Tuning a minibinder against a MutS-like N-terminal domain

The chemical problem at this site is that greasy and charged groups sit side by side. A few strands and loops display aromatic rings, a proline and a leucine among acids and arginines, so a binder has to cover the nonpolar patches without stranding the polar groups next to them. The target is a DNA mismatch repair protein MutS-like N-terminal domain-containing protein from a Phycisphaerales bacterium, and the binder is a 92-residue miniprotein. Every structure and effect on binding here is a computed estimate, and none has been measured.

Target sequence: MSNQVESVVDRLEALKREQGGAVLLFRLGDFYESFGTDALVVSQVCHVGRCSRPRVGWLAGIPYHRLDESVRRLQQAGYRVAVCQQETNEAGERVERWKSY

Starting binder: PRFRFPALARIFERLVSGEIDLQDAVKAFYTDFRRELRERGFSQEEADDMADEALEIGDEAAESYEGADSEDELEEFVEIMDEAYERILRAR

Predicted starting complex, target first:
Amino acid sequence: MSNQVESVVDRLEALKREQGGAVLLFRLGDFYESFGTDALVVSQVCHVGRCSRPRVGWLAGIPYHRLDESVRRLQQAGYRVAVCQQETNEAGERVERWKSY
Amino acid sequence: PRFRFPALARIFERLVSGEIDLQDAVKAFYTDFRRELRERGFSQEEADDMADEALEIGDEAAESYEGADSEDELEEFVEIMDEAYERILRAR
């Protein structure tokens, strides 16, 4: 029996399609993180550093407090932005919430 | 003490053990420095701005030290962040 593991790249592509091709930002700690080609765009447009890690590819993080400024820069450059963060609902469950800009 | 900013001692230990890489260390430094600034009474906006300055310095250092794995190299890397800590606080 073969193990079926969706790659990080495949998952990111699926999420981008669900969000209409938007640049995806994921809240992780004090940063909004971007991956792959989105990371290259974010790095260039928002003037944040980028790095490359094995199996994940490019990464670029926006300090949490610079989200609004960064979204405006991305929109001015012609990109739509979708932000994902984990929230706790009234039942105490952690859920992913997406916000489109 | 090895570092003027005490949190860097733990970050250094985690780097040497391989628990984190240079980019993780810079992000941890950002978070720990911002927390320290808030504890010292800086406003959220001041702490955010000061920590952003430190992040820029840390990111540049991480790029310069890419591939570093010796304790001496890792200590040099962390010392750059410690110097940034000192300078940014003194400017205030």

At the start, the binder's Asp21, in a loop, and Asp24, on helix 2, form salt bridges with the target's Arg53. The rest of helix 2 runs past the target's Cys51, Glu33, Phe31 and Asp30 to Tyr64, while helix 3 meets its Phe31, Pro63, Tyr64 and His65. Substitutions are always in the binder, and each mutant is compared with the template, meaning the best design so far.

Mutant 1. Isoleucine in place of both Gln23 and Asp48 seems, in the prediction, to hurt binding badly. Originally, Gln23 on helix 2 rests on the target's Cys51, and Asp48 on helix 3 hydrogen bonds to the target's Tyr64 and lies against that ring and His65. The mutant cannot be placed reliably on the target, so there are no new contacts to interpret. The starting design remains the template.

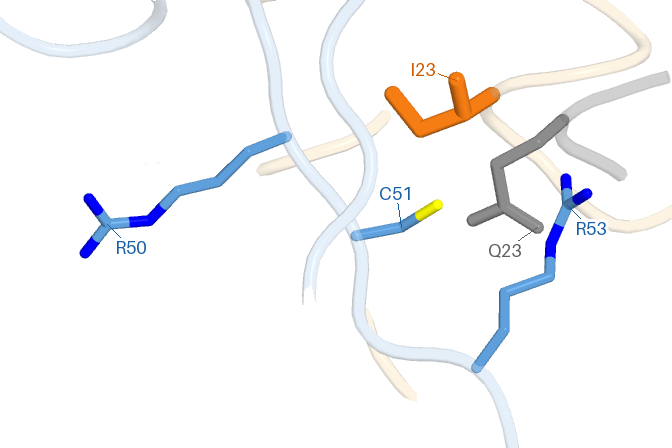
Isoleucine in place of Gln23 near the target's Arg50, Cys51 and Arg53, with the old side chain gray, the new one orange and target residues blue. Here and below, any dashes link polar atoms that lie close in one sampled model; a bond that most other predictions lack is treated as absent in the text.

Mutant 2. With tyrosine in place of Gln23 and arginine in place of Glu39, the template is predicted to be outperformed. Tyr23 keeps the contact with the target's Cys51, adds Leu59, and hydrogen bonds to Glu33 and the Gly61 backbone. Position 39 has no lasting target contact either way, so the tyrosine is the likelier cause, though it is not isolated. Elsewhere, the binder's Gln44 replaces Arg34 in hydrogen bonding to the target's Tyr64, and the binder's Asp59 reaches the target's Gly49. Both substitutions enter the template.

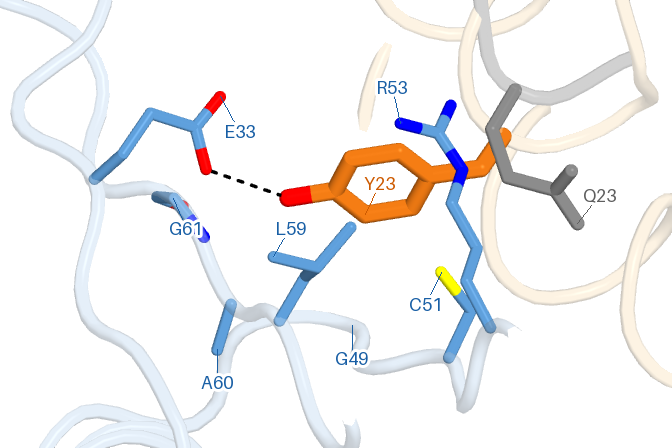
Tyrosine in place of Gln23, with the target's Glu33, Cys51, Leu59 and Gly61.

Mutant 3. The bottom line on methionine in place of both Arg34 and Asp48 is poorer predicted binding. Arg34, on helix 2, forms a salt bridge with the target's Asp30 and leans on Tyr64, whereas Met34 only grazes that ring. Met48 keeps the target's His65 but loses Tyr64, hydrogen bond included. Flexible hydrocarbon and sulfur are presumably a poor exchange for these polar links.

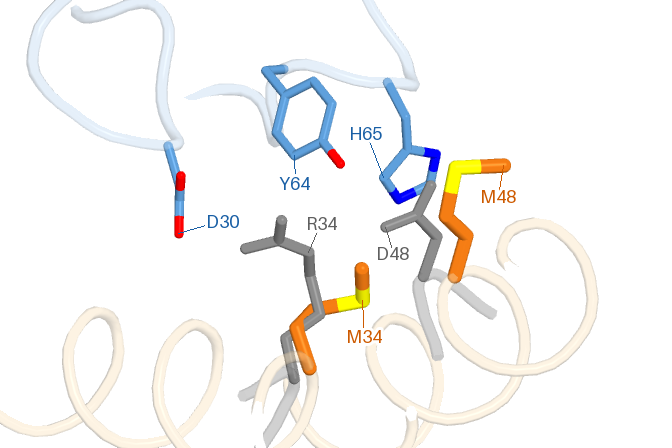
Methionines in place of Arg34 and Asp48, with the target's Asp30, Tyr64 and His65.

Mutant 4. With glutamate in place of Asp52, the modelled hold on the target is weaker than the template's. Aspartate here on helix 3 hydrogen bonds to the target's His65. Glutamate still touches that ring but trades the hydrogen bond for a salt bridge with the target's Arg66, and the binder's Gln44 lets go of Tyr64. Since the charge is unchanged, side-chain length appears to matter.

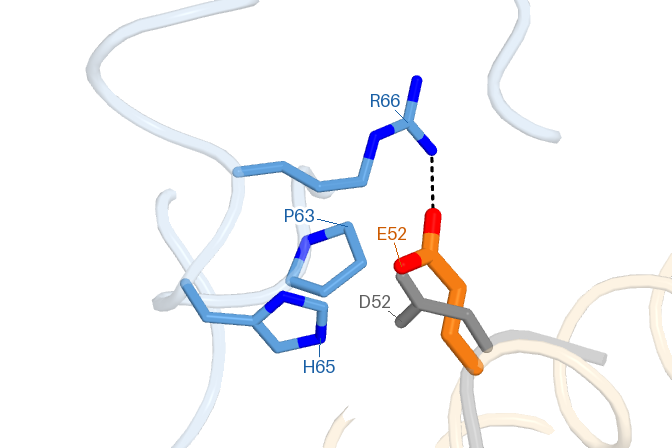
Glutamate in place of Asp52, with the target's Pro63, His65 and Arg66.

Mutant 5. The short version for histidine in place of Asp59 is no expected change in binding. Both side chains sit against the target's Gly49 from helix 3, but only aspartate hydrogen bonds to its backbone. That bond is apparently dispensable, and the template keeps Asp59.

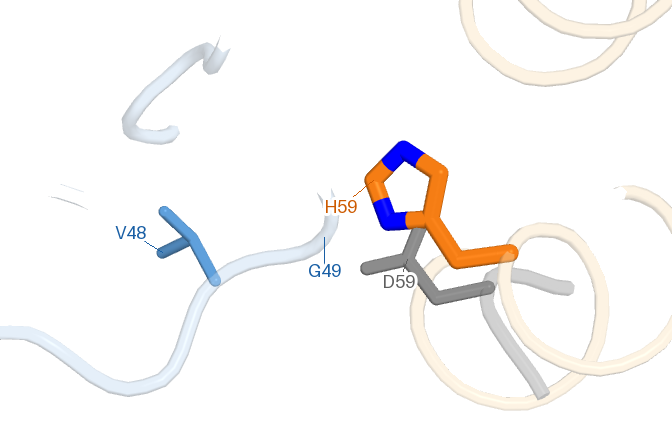
Histidine in place of Asp59, beside the target's Val48 and Gly49.

Mutant 6. Glutamate in place of Asp24, with alanine in place of Arg34, looks harmful to predicted binding. The salt bridge from position 24 to the target's Arg53 fades to a marginal touch. Alanine is too short to reach the target's Asp30 or Tyr64, and the binder's Asp48 stops packing against Tyr64. Charge pairs go at both ends of helix 2, and either loss could be responsible.

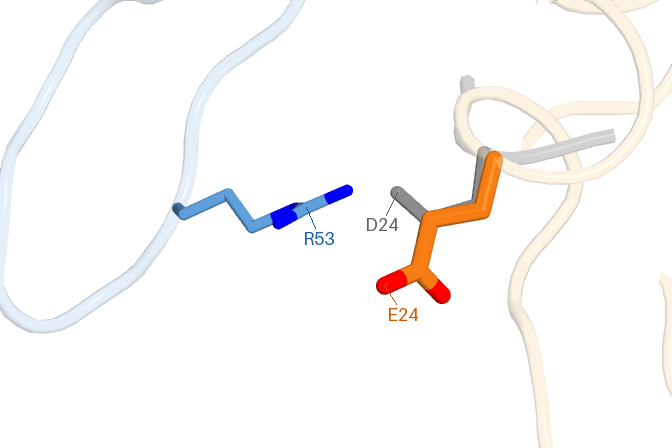
Glutamate in place of Asp24, with the target's Arg53.

Mutant 7. If glutamate goes in place of Thr31 and glycine in place of Asp52, the template is expected to remain by far the better binder. Thr31, on helix 2, hydrogen bonds to the target's Asp30, while glutamate brings a repelling negative charge up to it. Gly52 gives up the target's His65, and glycine also tends to destabilize helices. A new salt bridge from the binder's Glu56 to the target's Arg66 does not rescue the mutant.

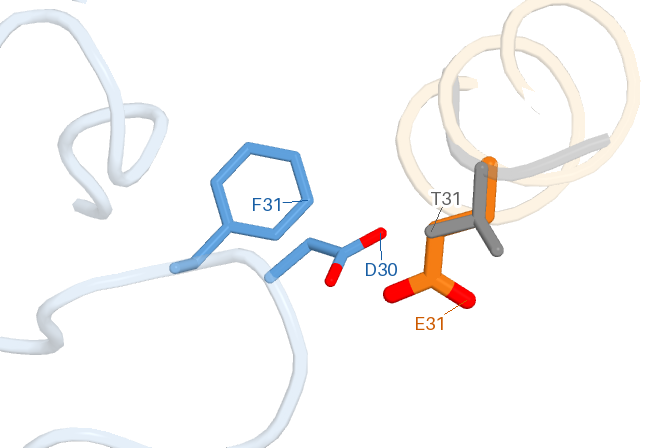
Glutamate in place of Thr31, with the target's Asp30 and Phe31.

Mutant 8. Glutamine in place of Asp48, with isoleucine in place of Leu55, comes down to poorer computed binding. Gln48 still hydrogen bonds to the target's Tyr64 but no longer packs against it, and the binder's Gln44 loses its bond there. On helix 3, Leu55 spans the target's Phe31 and Pro63, while isoleucine, branching closer to the backbone, reaches only Phe31. Even these modest changes of shape seem to loosen the fit.

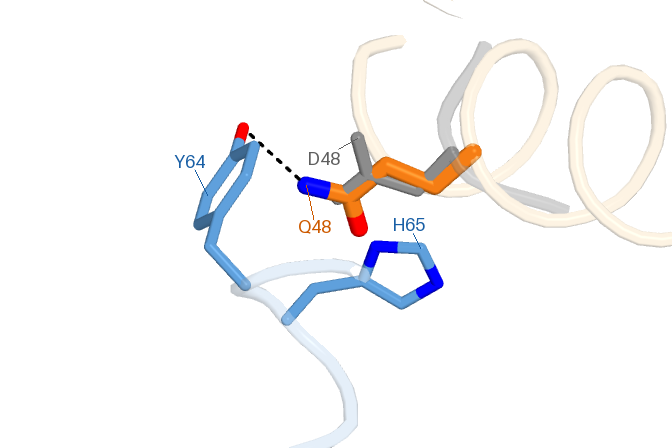
Glutamine in place of Asp48, with the target's Tyr64 and His65.

Mutant 9. With tyrosine in place of Lys27 and phenylalanine in place of Arg34, the predicted association is far weaker than the template's. Lys27, on helix 2, lies on the target's Phe31 and pairs with Glu33, much as Arg34 lies on Tyr64 and pairs with Asp30. Neither ring can supply a positive charge. No trustworthy binding position emerges, so blaming the missing salt bridges is only an inference.

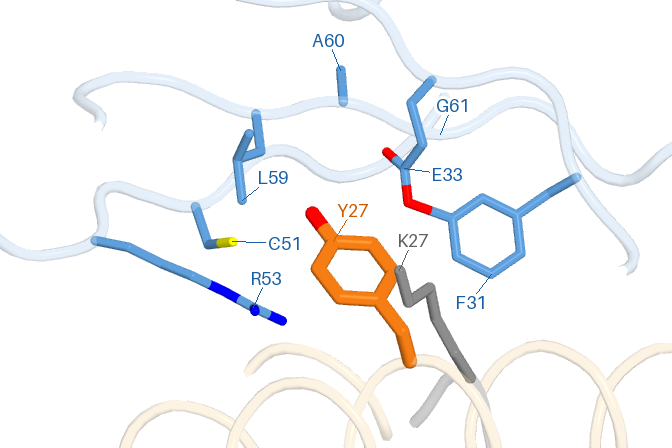
Tyrosine in place of Lys27, with target residues including Phe31 and Glu33.

Mutant 10. In brief, phenylalanine in place of Tyr23, with lysine in place of Arg34, is expected to bind much worse. Phe23 packs against the target's Cys51, Arg53 and Leu59, but has no hydroxyl to bond with Glu33 and Gly61. Lys34 keeps the charge yet misses the target's Asp30 and hardly meets Tyr64, which also loses its hydrogen bonds to the binder's Gln44 and Asp48. Both the hydroxyl and arginine's broad, flat tip may matter.

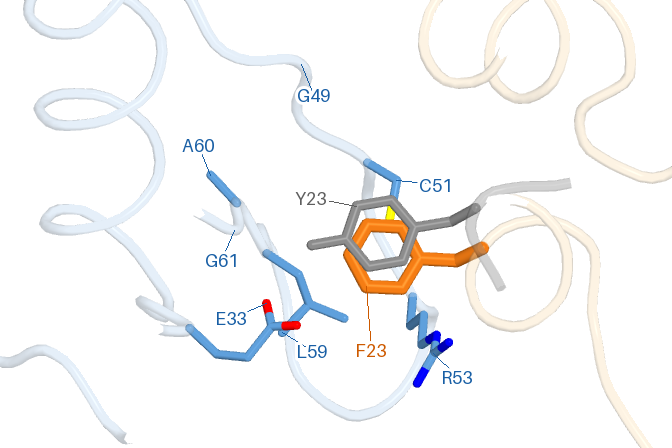
Phenylalanine in place of Tyr23, with the target's Glu33, Cys51, Arg53, Leu59 and Gly61.

Mutant 11. Asparagine in place of both Asp24 and Asp52 appears to hurt modelled binding. Asn24 reduces the salt bridge with the target's Arg53 to a hydrogen bond, and Asn52 touches the target's His65 without bonding to it. The shapes hardly change, which suggests that charge counts at one or both positions.

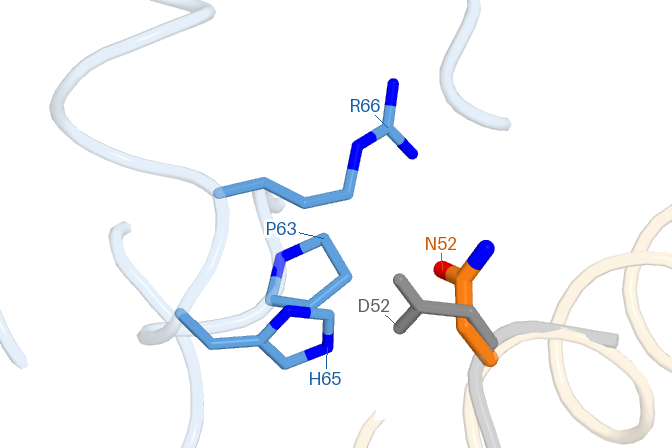
Asparagine in place of Asp52, with the target's Pro63, His65 and Arg66.

Mutant 12. Put leucine in place of Gly58 and the template is predicted to be outdone. Neither residue makes a lasting target contact, and the only gain is a restored hydrogen bond from the binder's Arg34 to the target's Tyr64. Local contacts do not explain the result, but leucine favors helices much more than glycine does and may steady helix 3. Leu58 joins the template.

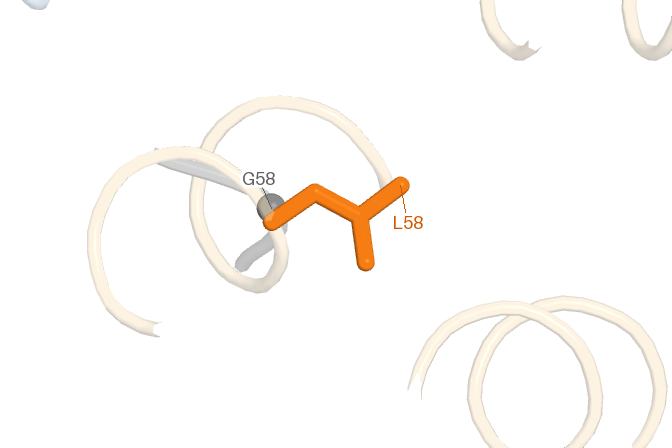
Leucine in place of Gly58, with no target residue near enough to be drawn.

Mutant 13. The upshot of phenylalanine in place of Asp48, with methionine in place of Asp59, is essentially unaffected predicted binding. Phe48 packs against the target's Tyr64 and His65 without the hydrogen bond, and the binder's Arg34 loses touch with Tyr64. Met59 exchanges the backbone bond to the target's Gly49 for packing on Gly49 and Arg50. Gains and losses may cancel, and neither substitution is kept from this mutant.

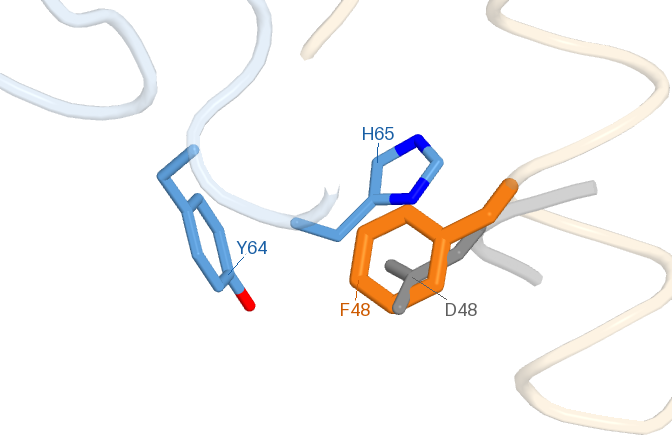
Phenylalanine in place of Asp48, with the target's Tyr64 and His65.

Mutant 14. With tyrosine in place of Leu55 and methionine in place of Asp59, the computed grip is stronger than the template's. Tyr55 retains leucine's contacts with the target's Phe31 and Pro63, and also packs against Gly61 and hydrogen bonds to its backbone. Met59 again covers the target's Gly49 and Arg50, and the binder's Asp52 gains packing on Pro63 and His65. A ring with a polar tip plausibly suits this mixed patch, although the credit cannot be divided. Both substitutions carry forward.

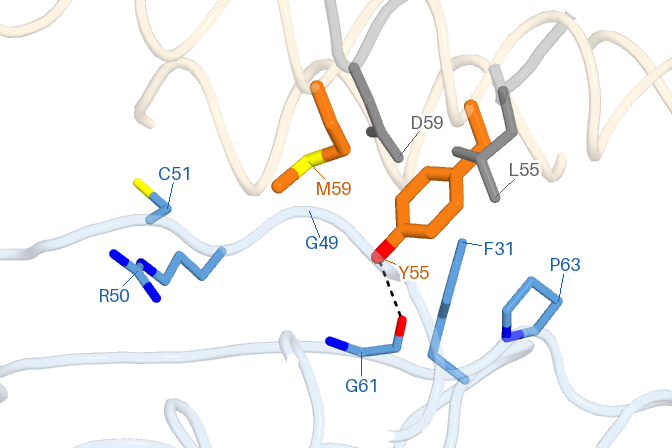
Tyrosine in place of Leu55 and methionine in place of Asp59, with the target's Phe31, Gly49, Arg50, Gly61 and Pro63.

Mutant 15. The short answer for alanine in place of Asp48, with lysine in place of Glu66, is that predicted binding worsens. Ala48 touches the target's His65 but loses Tyr64 entirely. The binder's position 66, in a loop, only brushes the target's Ser52 with either residue. The contacts point to position 48, though the charge reversal could contribute.

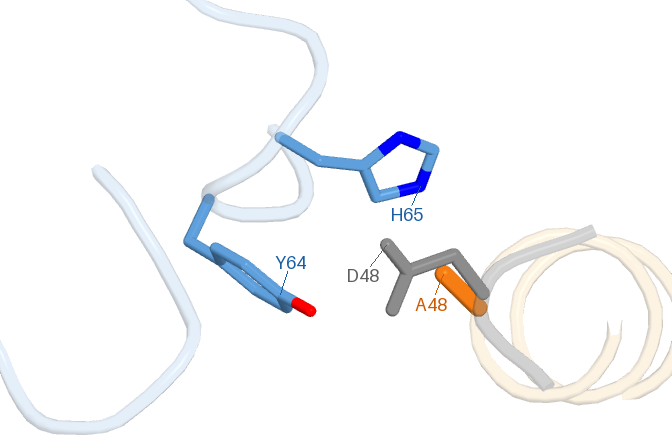
Alanine in place of Asp48, with the target's Tyr64 and His65.

Mutant 16. Glutamate in place of Asp24, with methionine in place of Asp48, seems to cost some predicted affinity. This time Glu24 keeps the salt bridge with the target's Arg53, and Met48 packs against both Tyr64 and His65. The visible loss is the hydrogen bond from position 48 to Tyr64. That may be only part of the story, since mutant 13 also lacks it and holds level.

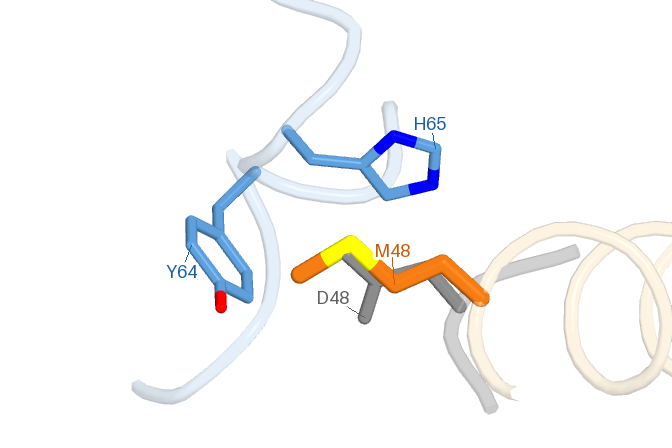
Methionine in place of Asp48, with the target's Tyr64 and His65.

Mutant 17. If arginine goes in place of Tyr23 and glutamate in place of Gln44, the template is predicted to bind far better than the mutant. Arg23 keeps the target's Cys51, loses Glu33, Leu59 and Gly61, and puts a positive charge near Arg53. On helix 3, Glu44 drops the hydrogen bond to the target's Tyr64. The binder's Arg34 salt bridge and Met59 packing vanish too, suggesting a widespread disturbance.

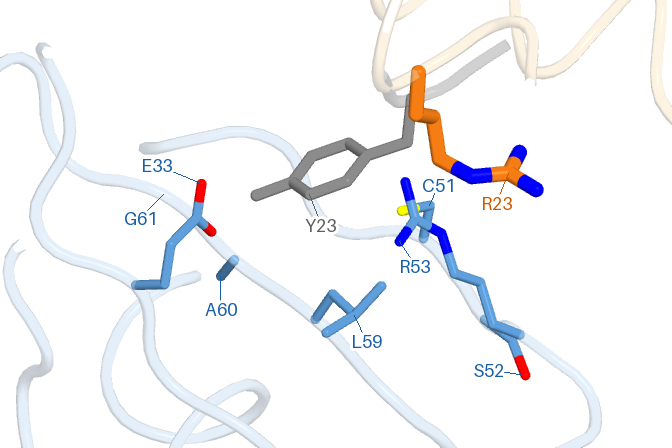
Arginine in place of Tyr23, with the target's Glu33, Cys51, Arg53, Leu59 and Gly61.

Mutant 18. The net result of glutamate in place of Asp52, with tryptophan in place of Tyr55, is poorer modelled binding. By now Asp52 engages both His65 and Arg66 of the target, and glutamate preserves those bonds. Trp55 keeps the target's Phe31 and Pro63 and adds Val48, but loses Gly61. The missing backbone hydrogen bond is a plausible cause, though Glu52 alone is also unfavorable in mutant 4.

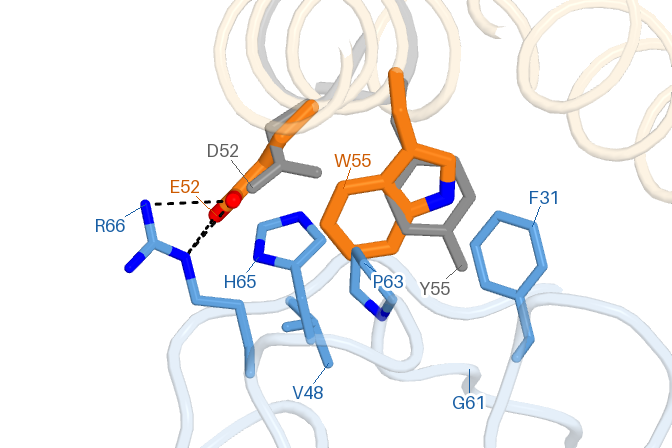
Tryptophan in place of Tyr55 and glutamate in place of Asp52, with the target's Phe31, Val48, Gly61, Pro63, His65 and Arg66.

Mutant 19. With glutamine in place of Tyr23 and valine in place of Lys27, the expected bond with the target is much weaker than the template's. Gln23 holds only the target's Cys51, and Val27 touches Phe31 but cannot form the salt bridge, so Glu33 loses both partners. The binder's Tyr55 also slips off the target's Gly61 and Pro63, hinting that these neighboring contacts support one another.

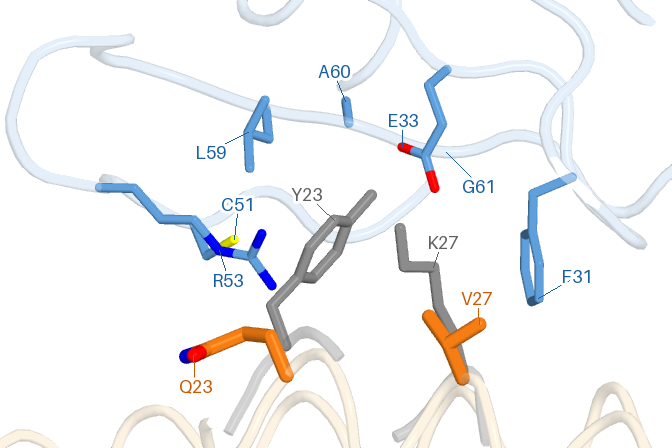
Glutamine in place of Tyr23 and valine in place of Lys27, with the target's Phe31, Glu33, Cys51, Leu59 and Gly61.

The best design overall is mutant 14, which differs from the start by Tyr23, Arg39, Tyr55, Leu58 and Met59. It is predicted to bind far better than the starting design, with a confidently modelled interface.

Final binder: PRFRFPALARIFERLVSGEIDLYDAVKAFYTDFRRELRRRGFSQEEADDMADEAYEILMEAAESYEGADSEDELEEFVEIMDEAYERILRAR

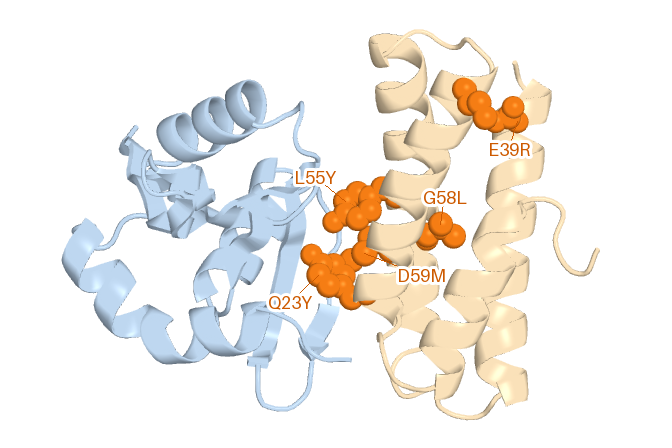
The whole final complex, with the target pale blue, the binder pale orange and side chains that differ from the start as orange spheres.

For this target, the predictions favor side chains that pack and make polar bonds at once. Tyrosines at binder positions 23 and 55 cover the target's Cys51, Leu59, Phe31 and Pro63 while both bond to the Gly61 backbone, and Tyr23 also bonds to Glu33. Around them, matched charges are favored: the binder's Asp21 and Asp24 against the target's Arg53, Lys27 against Glu33, Arg34 against Asp30, and Asp49 and Asp52 against Arg66, with Asp52 also holding His65. The binder's Tyr30 and Thr31 complete the cover of the target's Asp30 region, and Gln44 and Asp48 bond to its Tyr64. Binder position 59 tolerates varied side chains, and leucine beats glycine at 58.

The predictions disfavor like charges beside the target's Asp30 or Arg53, stripping the charge from the binder's Lys27 or Arg34, and lengthening Asp52. Replacing Asp48 never appears in an improved mutant, though phenylalanine may be tolerated. Most of these lessons come from paired substitutions, so they are firmer for the overall pattern than for any single position.